# Sequence variants of a minibinder against a bacterial YdhG-like domain-containing protein

The target was a bacterial YdhG-like domain-containing protein.

Target sequence: MAKSENKTKPEPVDPAAMIASVEHPQRRADAEVLLPLFTRITGWPAQMWGPAIVGFGRYHYKYDSGREGDFMVTGFSPRKSYTSVYILPGYRDLSEPLSRLGKVKHGKSCLNINKLADIDMDVLEEMVRDGVAYMKANYTTAAR

Starting binder sequence: DAEERINRIMQRAYDKIKAAEDKSEPEKFLIITAALSEAEKESDQVIKEASKLSKEELAKLEAEIDKKLKELMMLQLELQ

Co-folded model of the target and the binder:
Amino acid sequence: MAKSENKTKPEPVDPAAMIASVEHPQRRADAEVLLPLFTRITGWPAQMWGPAIVGFGRYHYKYDSGREGDFMVTGFSPRKSYTSVYILPGYRDLSEPLSRLGKVKHGKSCLNINKLADIDMDVLEEMVRDGVAYMKANYTTAAR
Amino acid sequence: DAEERINRIMQRAYDKIKAAEDKSEPEKFLIITAALSEAEKESDQVIKEASKLSKEELAKLEAEIDKKLKELMMLQLELQ
Repeated sequence: MAKSENKTKPEPVDPAAMIASVEHPQRRADAEVLLPLFTRITGWPAQMWGPAIVGFGRYHYKYDSGREGDFMVTGFSPRKSYTSVYILPGYRDLSEPLSRLGKVKHGKSCLNINKLADIDMDVLEEMVRDGVAYMKANYTTAAR
Repeated sequence: DAEERINRIMQRAYDKIKAAEDKSEPEKFLIITAALSEAEKESDQVIKEASKLSKEELAKLEAEIDKKLKELMMLQLELQ
């Protein structure tokens, strides 16, 4: 009768090493910019979540269904043709900063950015800071 | 053949991503990211093993892979 729980944990792989191994030069260069940026914004060390997500912070979630687990507060993932940036939670209205961000495709909590030169990095930083602040105010968070 | 392998890789990724639709936001992130990473890695392997294709045939295969990965990305954005 174990509860339904997300058992995924940060992996021991060094995020800097994973980023250095990214084959595409644009993806690698952008990830090398984002790693110190997110570290500075959050004050938290980077950790790998699964094979491809560089995450920052940790919070515990528990849904009414009984699903619970730990997950990152924010992060990014270099993909083959773009970089995904994750700004939680997905129900917040981000339309104002998105109107200033630049060239991006987005869903609720995910920004897909072809290259960082396409966007205003000050606006990205604002969005990440605001998302982290919201998560700290509404959830119990930790650095790891 | 290579094209058939790519179609199977992408269909499997599509199915995994679609099946995550009703999951929690954290579970969706993990499942969808893993499915995309697997499709990308397996597609790269198909390209590496396609040593018998001409340069022109290989370029067409790479273009088709890119097109299908973009379709998966659009599904991802619908769910995330």

All structures and binding outcomes described here were predicted computationally rather than measured.

## 1. L30K

Binder Leu30, in helix 2, lay against target Phe71. With L30K, predicted binding was greatly weakened relative to the starting design, which remained the incumbent. The variant could not be placed reliably on the target, possibly because a charged side chain is costly to bury in this nonpolar contact.

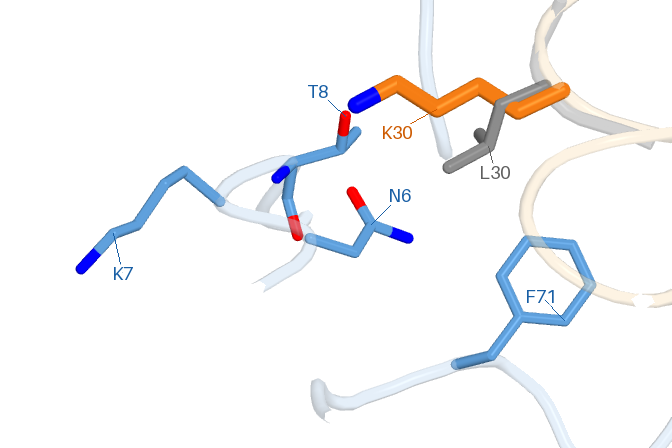
L30K is overlaid on the earlier design's pose near target Thr8 and Phe71, with the old side chain gray, the new one orange and target residues blue. Each close-up shows one of several predicted models, with close polar atoms joined by dashes; a bond that most other predictions lack is treated as absent in the text.

## 2. S37F

Binder Ser37, in helix 2, formed a hydrogen bond with target Arg79. The S37F variant was predicted to be a much stronger binder and became the incumbent. The new ring rested on target Pro51, Ala52 and Arg79, although binder Glu25 lost its contacts with target Leu88 and Gly90, and binder Leu77 with target Cys110. Covering a largely nonpolar patch beyond the reach of serine probably outweighed these losses.

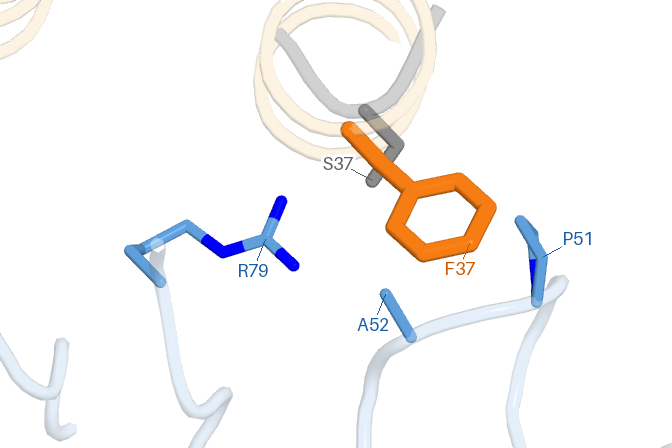
S37F is shown with target Pro51, Ala52 and Arg79.

## 3. P26W

Binder Pro26, early in helix 2, nestled against target Tyr61, Tyr63 and Phe71. With P26W, modelled binding deteriorated sharply versus the incumbent. Tryptophan touched target Tyr59, Tyr61, Phe71 and Leu88 and hydrogen-bonded to Tyr63. These contacts do not explain the decline, but the aromatic cluster may fit a compact, rigid residue better.

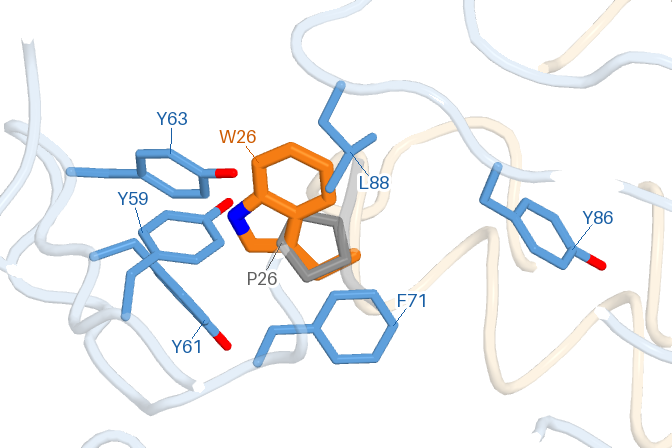
P26W is shown with target Tyr59, Tyr61, Tyr63 and Phe71.

## 4. L30E

In the incumbent, binder Leu30 touched target Thr8, Trp49 and Phe71. When L30E was introduced, predicted binding was severely weakened. Glutamate retained only the Phe71 contact, and several contacts shifted elsewhere. Since charges of both signs fared poorly, the likely cause was burial of charge against an aromatic surface.

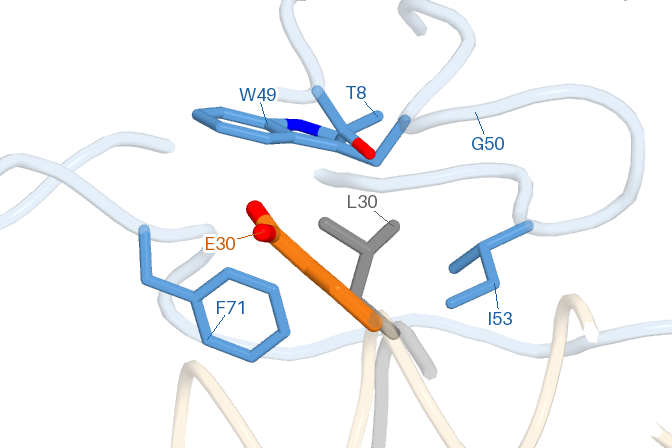
L30E is shown with target Thr8, Trp49 and Phe71.

## 5. E40S

Binder Glu40, in helix 2, formed a salt bridge with target Arg79, lay against target Lys80 and hydrogen-bonded to its backbone. If E40S was made, the binder was expected to bind far worse than the incumbent. No dependable bound arrangement emerged. Serine presumably lacked both the charge and the length to engage this basic loop.

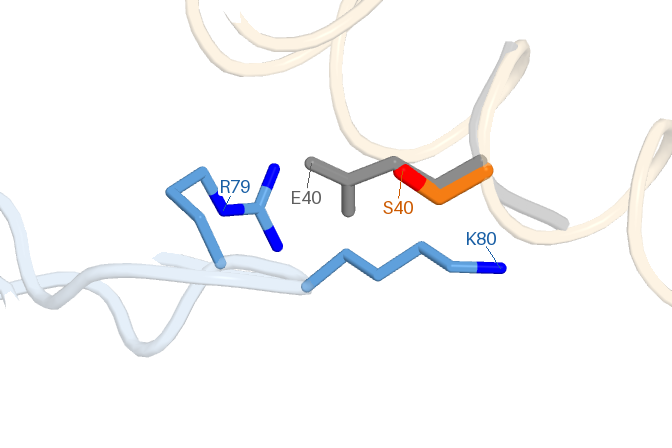
E40S is overlaid on the earlier design's pose beside target Arg79 and Lys80.

## 6. F29Y

Binder Phe29, in helix 2, contacted target Ile53, Phe71, Met72, Tyr86 and Cys110. For F29Y, the prediction was essentially unchanged binding, and the incumbent was kept. Tyrosine met target Phe71, Tyr86 and Leu88 and hydrogen-bonded to Ser109. That bond may only have offset the cost of desolvating the hydroxyl and rearranging the packing.

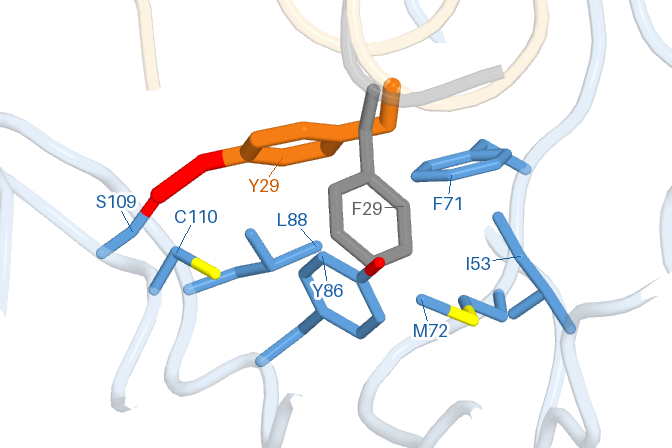
F29Y is shown with target Phe71, Tyr86, Leu88 and Ser109.

## 7. F29I

F29I replaced the same binder phenylalanine, which spanned target Ile53, Phe71, Met72, Tyr86 and Cys110. This variant was predicted to be a stronger binder and became the incumbent, carrying S37F+F29I. Isoleucine touched only target Phe71 and Tyr86, but binder Glu25 regained target Leu88 and the Gly90 backbone, and binder Ala34 met target Pro51. A smaller, branched side chain may have let the helix settle more favorably.

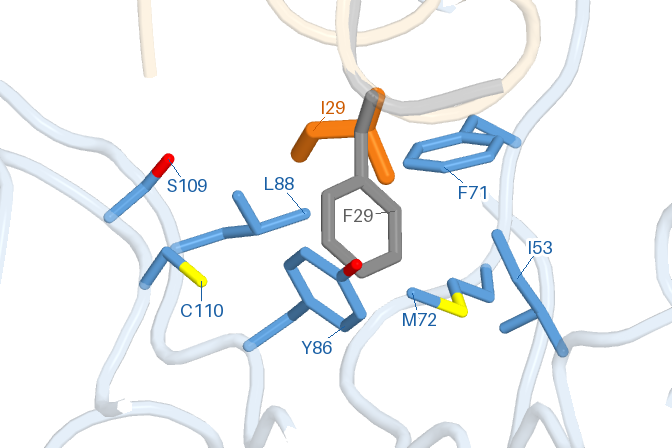
F29I is shown with target Ile53, Phe71, Met72 and Tyr86.

## 8. Q76A

Binder Gln76, in helix 3, hydrogen-bonded to target Asn112. With Q76A, computed binding held steady versus the incumbent, and the change was not retained. Alanine made no persistent target contact, while new contacts appeared elsewhere, including a backbone hydrogen bond between binder Gln80 and target Cys110. The original bond was apparently either compensated or worth little.

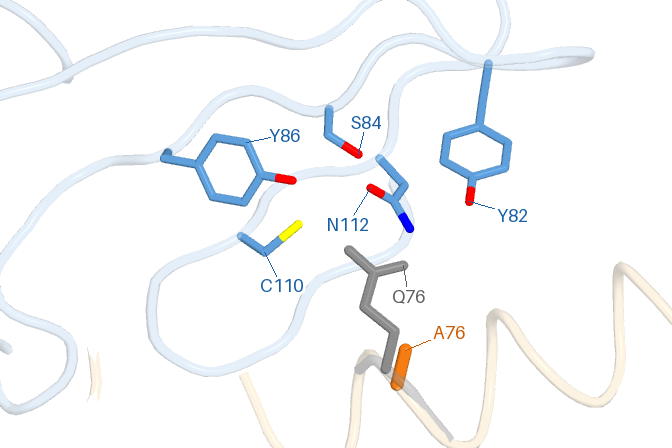
Q76A is shown with target Tyr82, Cys110 and Asn112.

## 9. M73T

Binder Met73, in helix 3, leaned on target Tyr82 and Lys105. When M73T was introduced, predicted binding was left essentially unchanged, and the incumbent stood. Threonine no longer reached Lys105 but stayed against Tyr82 and hydrogen-bonded to it, suggesting a roughly even exchange of packing for a polar interaction.

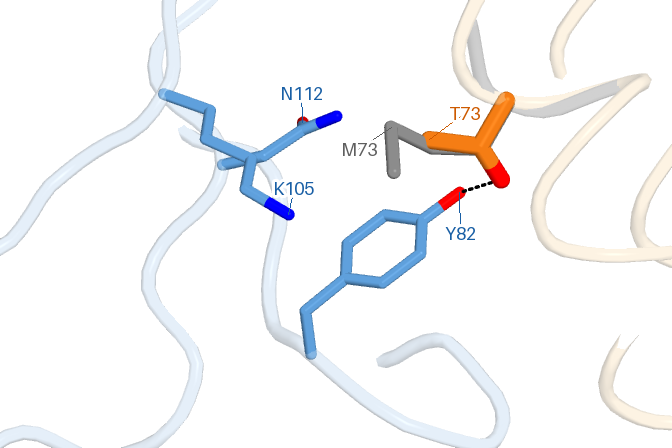
M73T is shown with target Tyr82, Lys105 and Asn112.

## 10. S24G

Binder Ser24, in the loop before helix 2, touched target Tyr63. If S24G was made, the binder was expected to bind about as well as the incumbent, which was kept. Glycine only grazed Tyr63, while binder Glu27 gained hydrogen bonds to target Tyr61 and Tyr63. The serine side chain thus seemed dispensable.

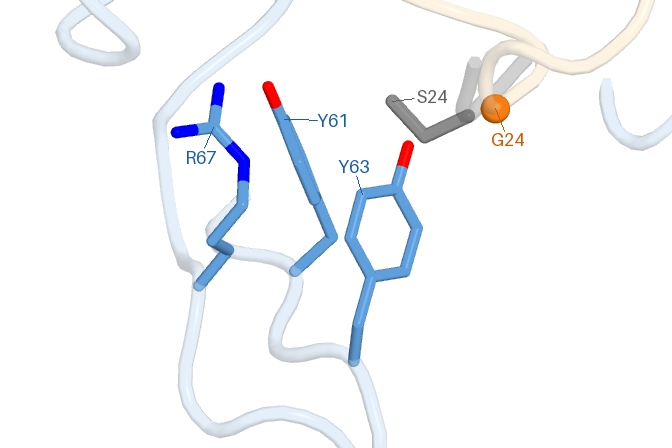
S24G is shown with target Tyr61, Tyr63 and Arg67.

## 11. I29V

Binder Ile29 sat against target Phe71 and Tyr86. For I29V, modelled binding was about the same as in the incumbent, so isoleucine stayed. Valine preserved both contacts, suggesting that a small branched hydrophobe sufficed and that the extra carbon of isoleucine added little.

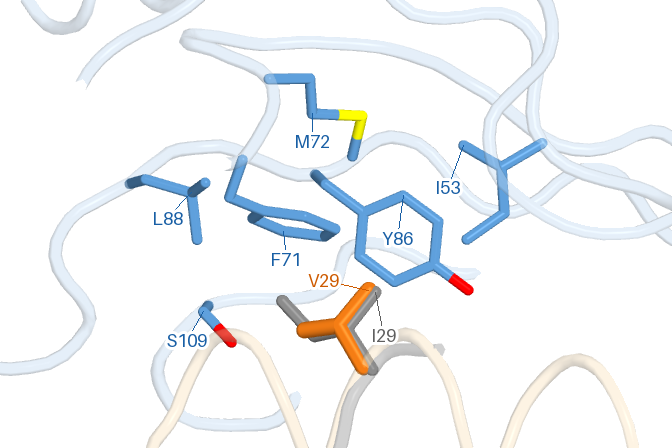
I29V is shown with target Ile53, Phe71 and Tyr86.

## 12. L30Y

Binder Leu30 now contacted target Trp49 and Phe71. The L30Y variant was predicted to be much like the incumbent in binding and was not adopted. Tyrosine kept both partners and also reached target Thr8 and Gly50. Unlike lysine and glutamate, it offered an uncharged, largely nonpolar surface, which probably mattered more here than exact shape.

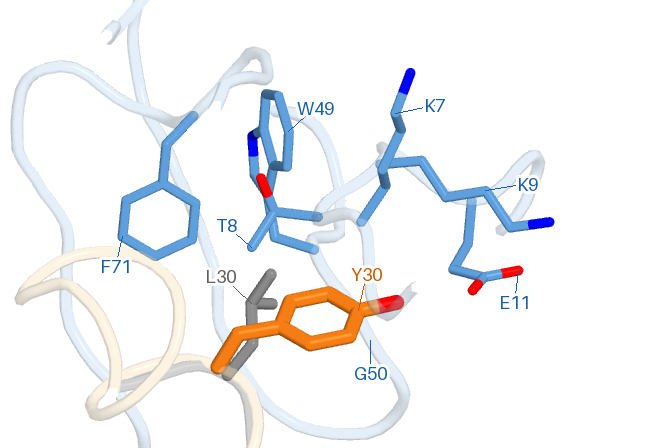
L30Y is shown with target Thr8, Trp49, Gly50 and Phe71.

## 13. S24F

S24F enlarged binder Ser24, whose only partner was target Tyr63. Predicted binding held steady versus the incumbent, which remained in place. Phenylalanine lay against target Tyr63 and Arg67. With glycine similarly neutral, this loop position appeared to contribute little through its side chain.

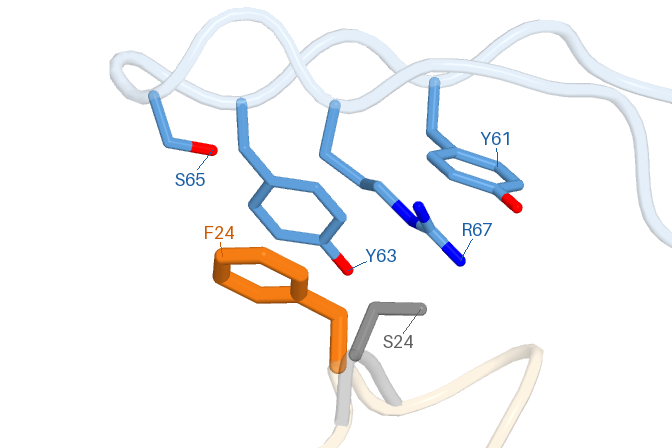
S24F is shown with target Tyr61, Tyr63, Ser65 and Arg67.

## 14. F37Y

Binder Phe37 covered target Pro51, Ala52 and Arg79. When F37Y was introduced into the incumbent, computed binding was left essentially unchanged, and phenylalanine was retained. Tyrosine covered the same residues, so the aromatic ring probably supplied the benefit, with the hydroxyl merely tolerated.

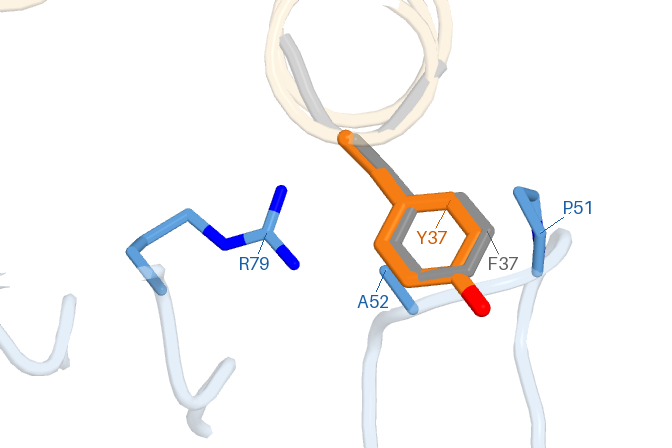
F37Y is shown with target Pro51, Ala52 and Arg79.

## 15. P26E

Binder Pro26 still rested among target Tyr61, Tyr63 and Phe71. If P26E was made, the binder was expected to bind much worse than the incumbent. Glutamate touched target Phe71 and hydrogen-bonded to Tyr59 and Tyr63, but binder Glu25 lost target Leu88 and Gly90, and binder Phe37 lost target Arg79. As with tryptophan, new hydrogen bonding apparently could not replace the compact fit of proline.

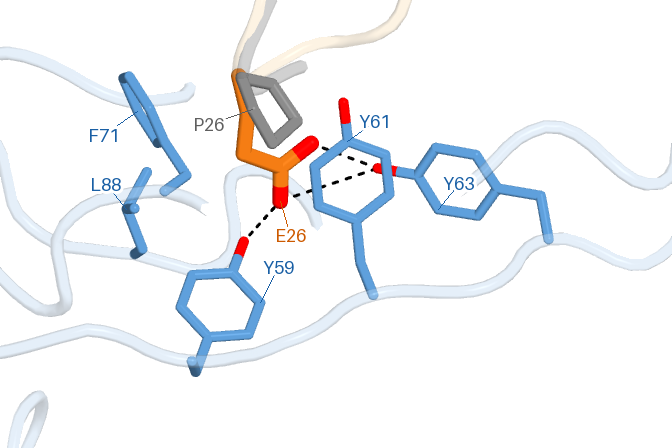
P26E is shown with target Tyr59, Tyr61, Tyr63 and Phe71.

## 16. D44Q

Binder Asp44, in helix 2, formed a salt bridge with target Lys80 but lay near the similarly charged target Glu23. For D44Q, the prediction was essentially unchanged binding, and the incumbent was kept. Glutamine made only marginal contact with either residue, while binder Asp66 paired with target Lys80. Relief of repulsion and the substitute salt bridge may have balanced the loss.

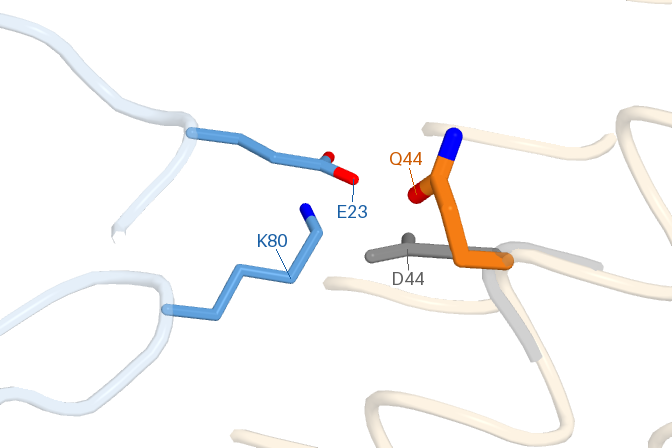
D44Q is shown with target Glu23 and Lys80.

## Final design and target preferences

The best design overall carried F29I+S37F. It was predicted to bind far better than the starting design, with a confidently modelled interface.

Final binder sequence: DAEERINRIMQRAYDKIKAAEDKSEPEKILIITAALFEAEKESDQVIKEASKLSKEELAKLEAEIDKKLKELMMLQLELQ

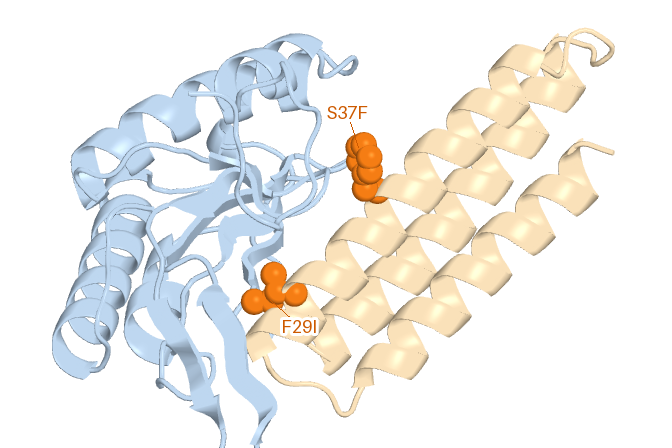
The final complex is shown with the target pale blue, the binder pale orange and the side chains changed by F29I+S37F as orange spheres.

The predictions favored a binder that presented a nonpolar face of helix 2 to the target, with size matched to each site. Binder position 37 did best with an aromatic ring, phenylalanine or tyrosine, over target Pro51, Ala52 and Arg79. Position 29 instead favored isoleucine or valine over an aromatic residue against target Phe71 and Tyr86. Position 30 accepted leucine or tyrosine beside target Trp49 and Phe71. On either side, the predictions supported keeping binder Pro26 in the target's aromatic cluster and binder Glu40 against target Arg79 and Lys80.

Binder positions 24, 44, 73 and 76 tolerated the changes tried, without predicted gain. The models argued against a charge of either sign at position 30, a bulky or acidic replacement for Pro26, and a short neutral residue in place of Glu40.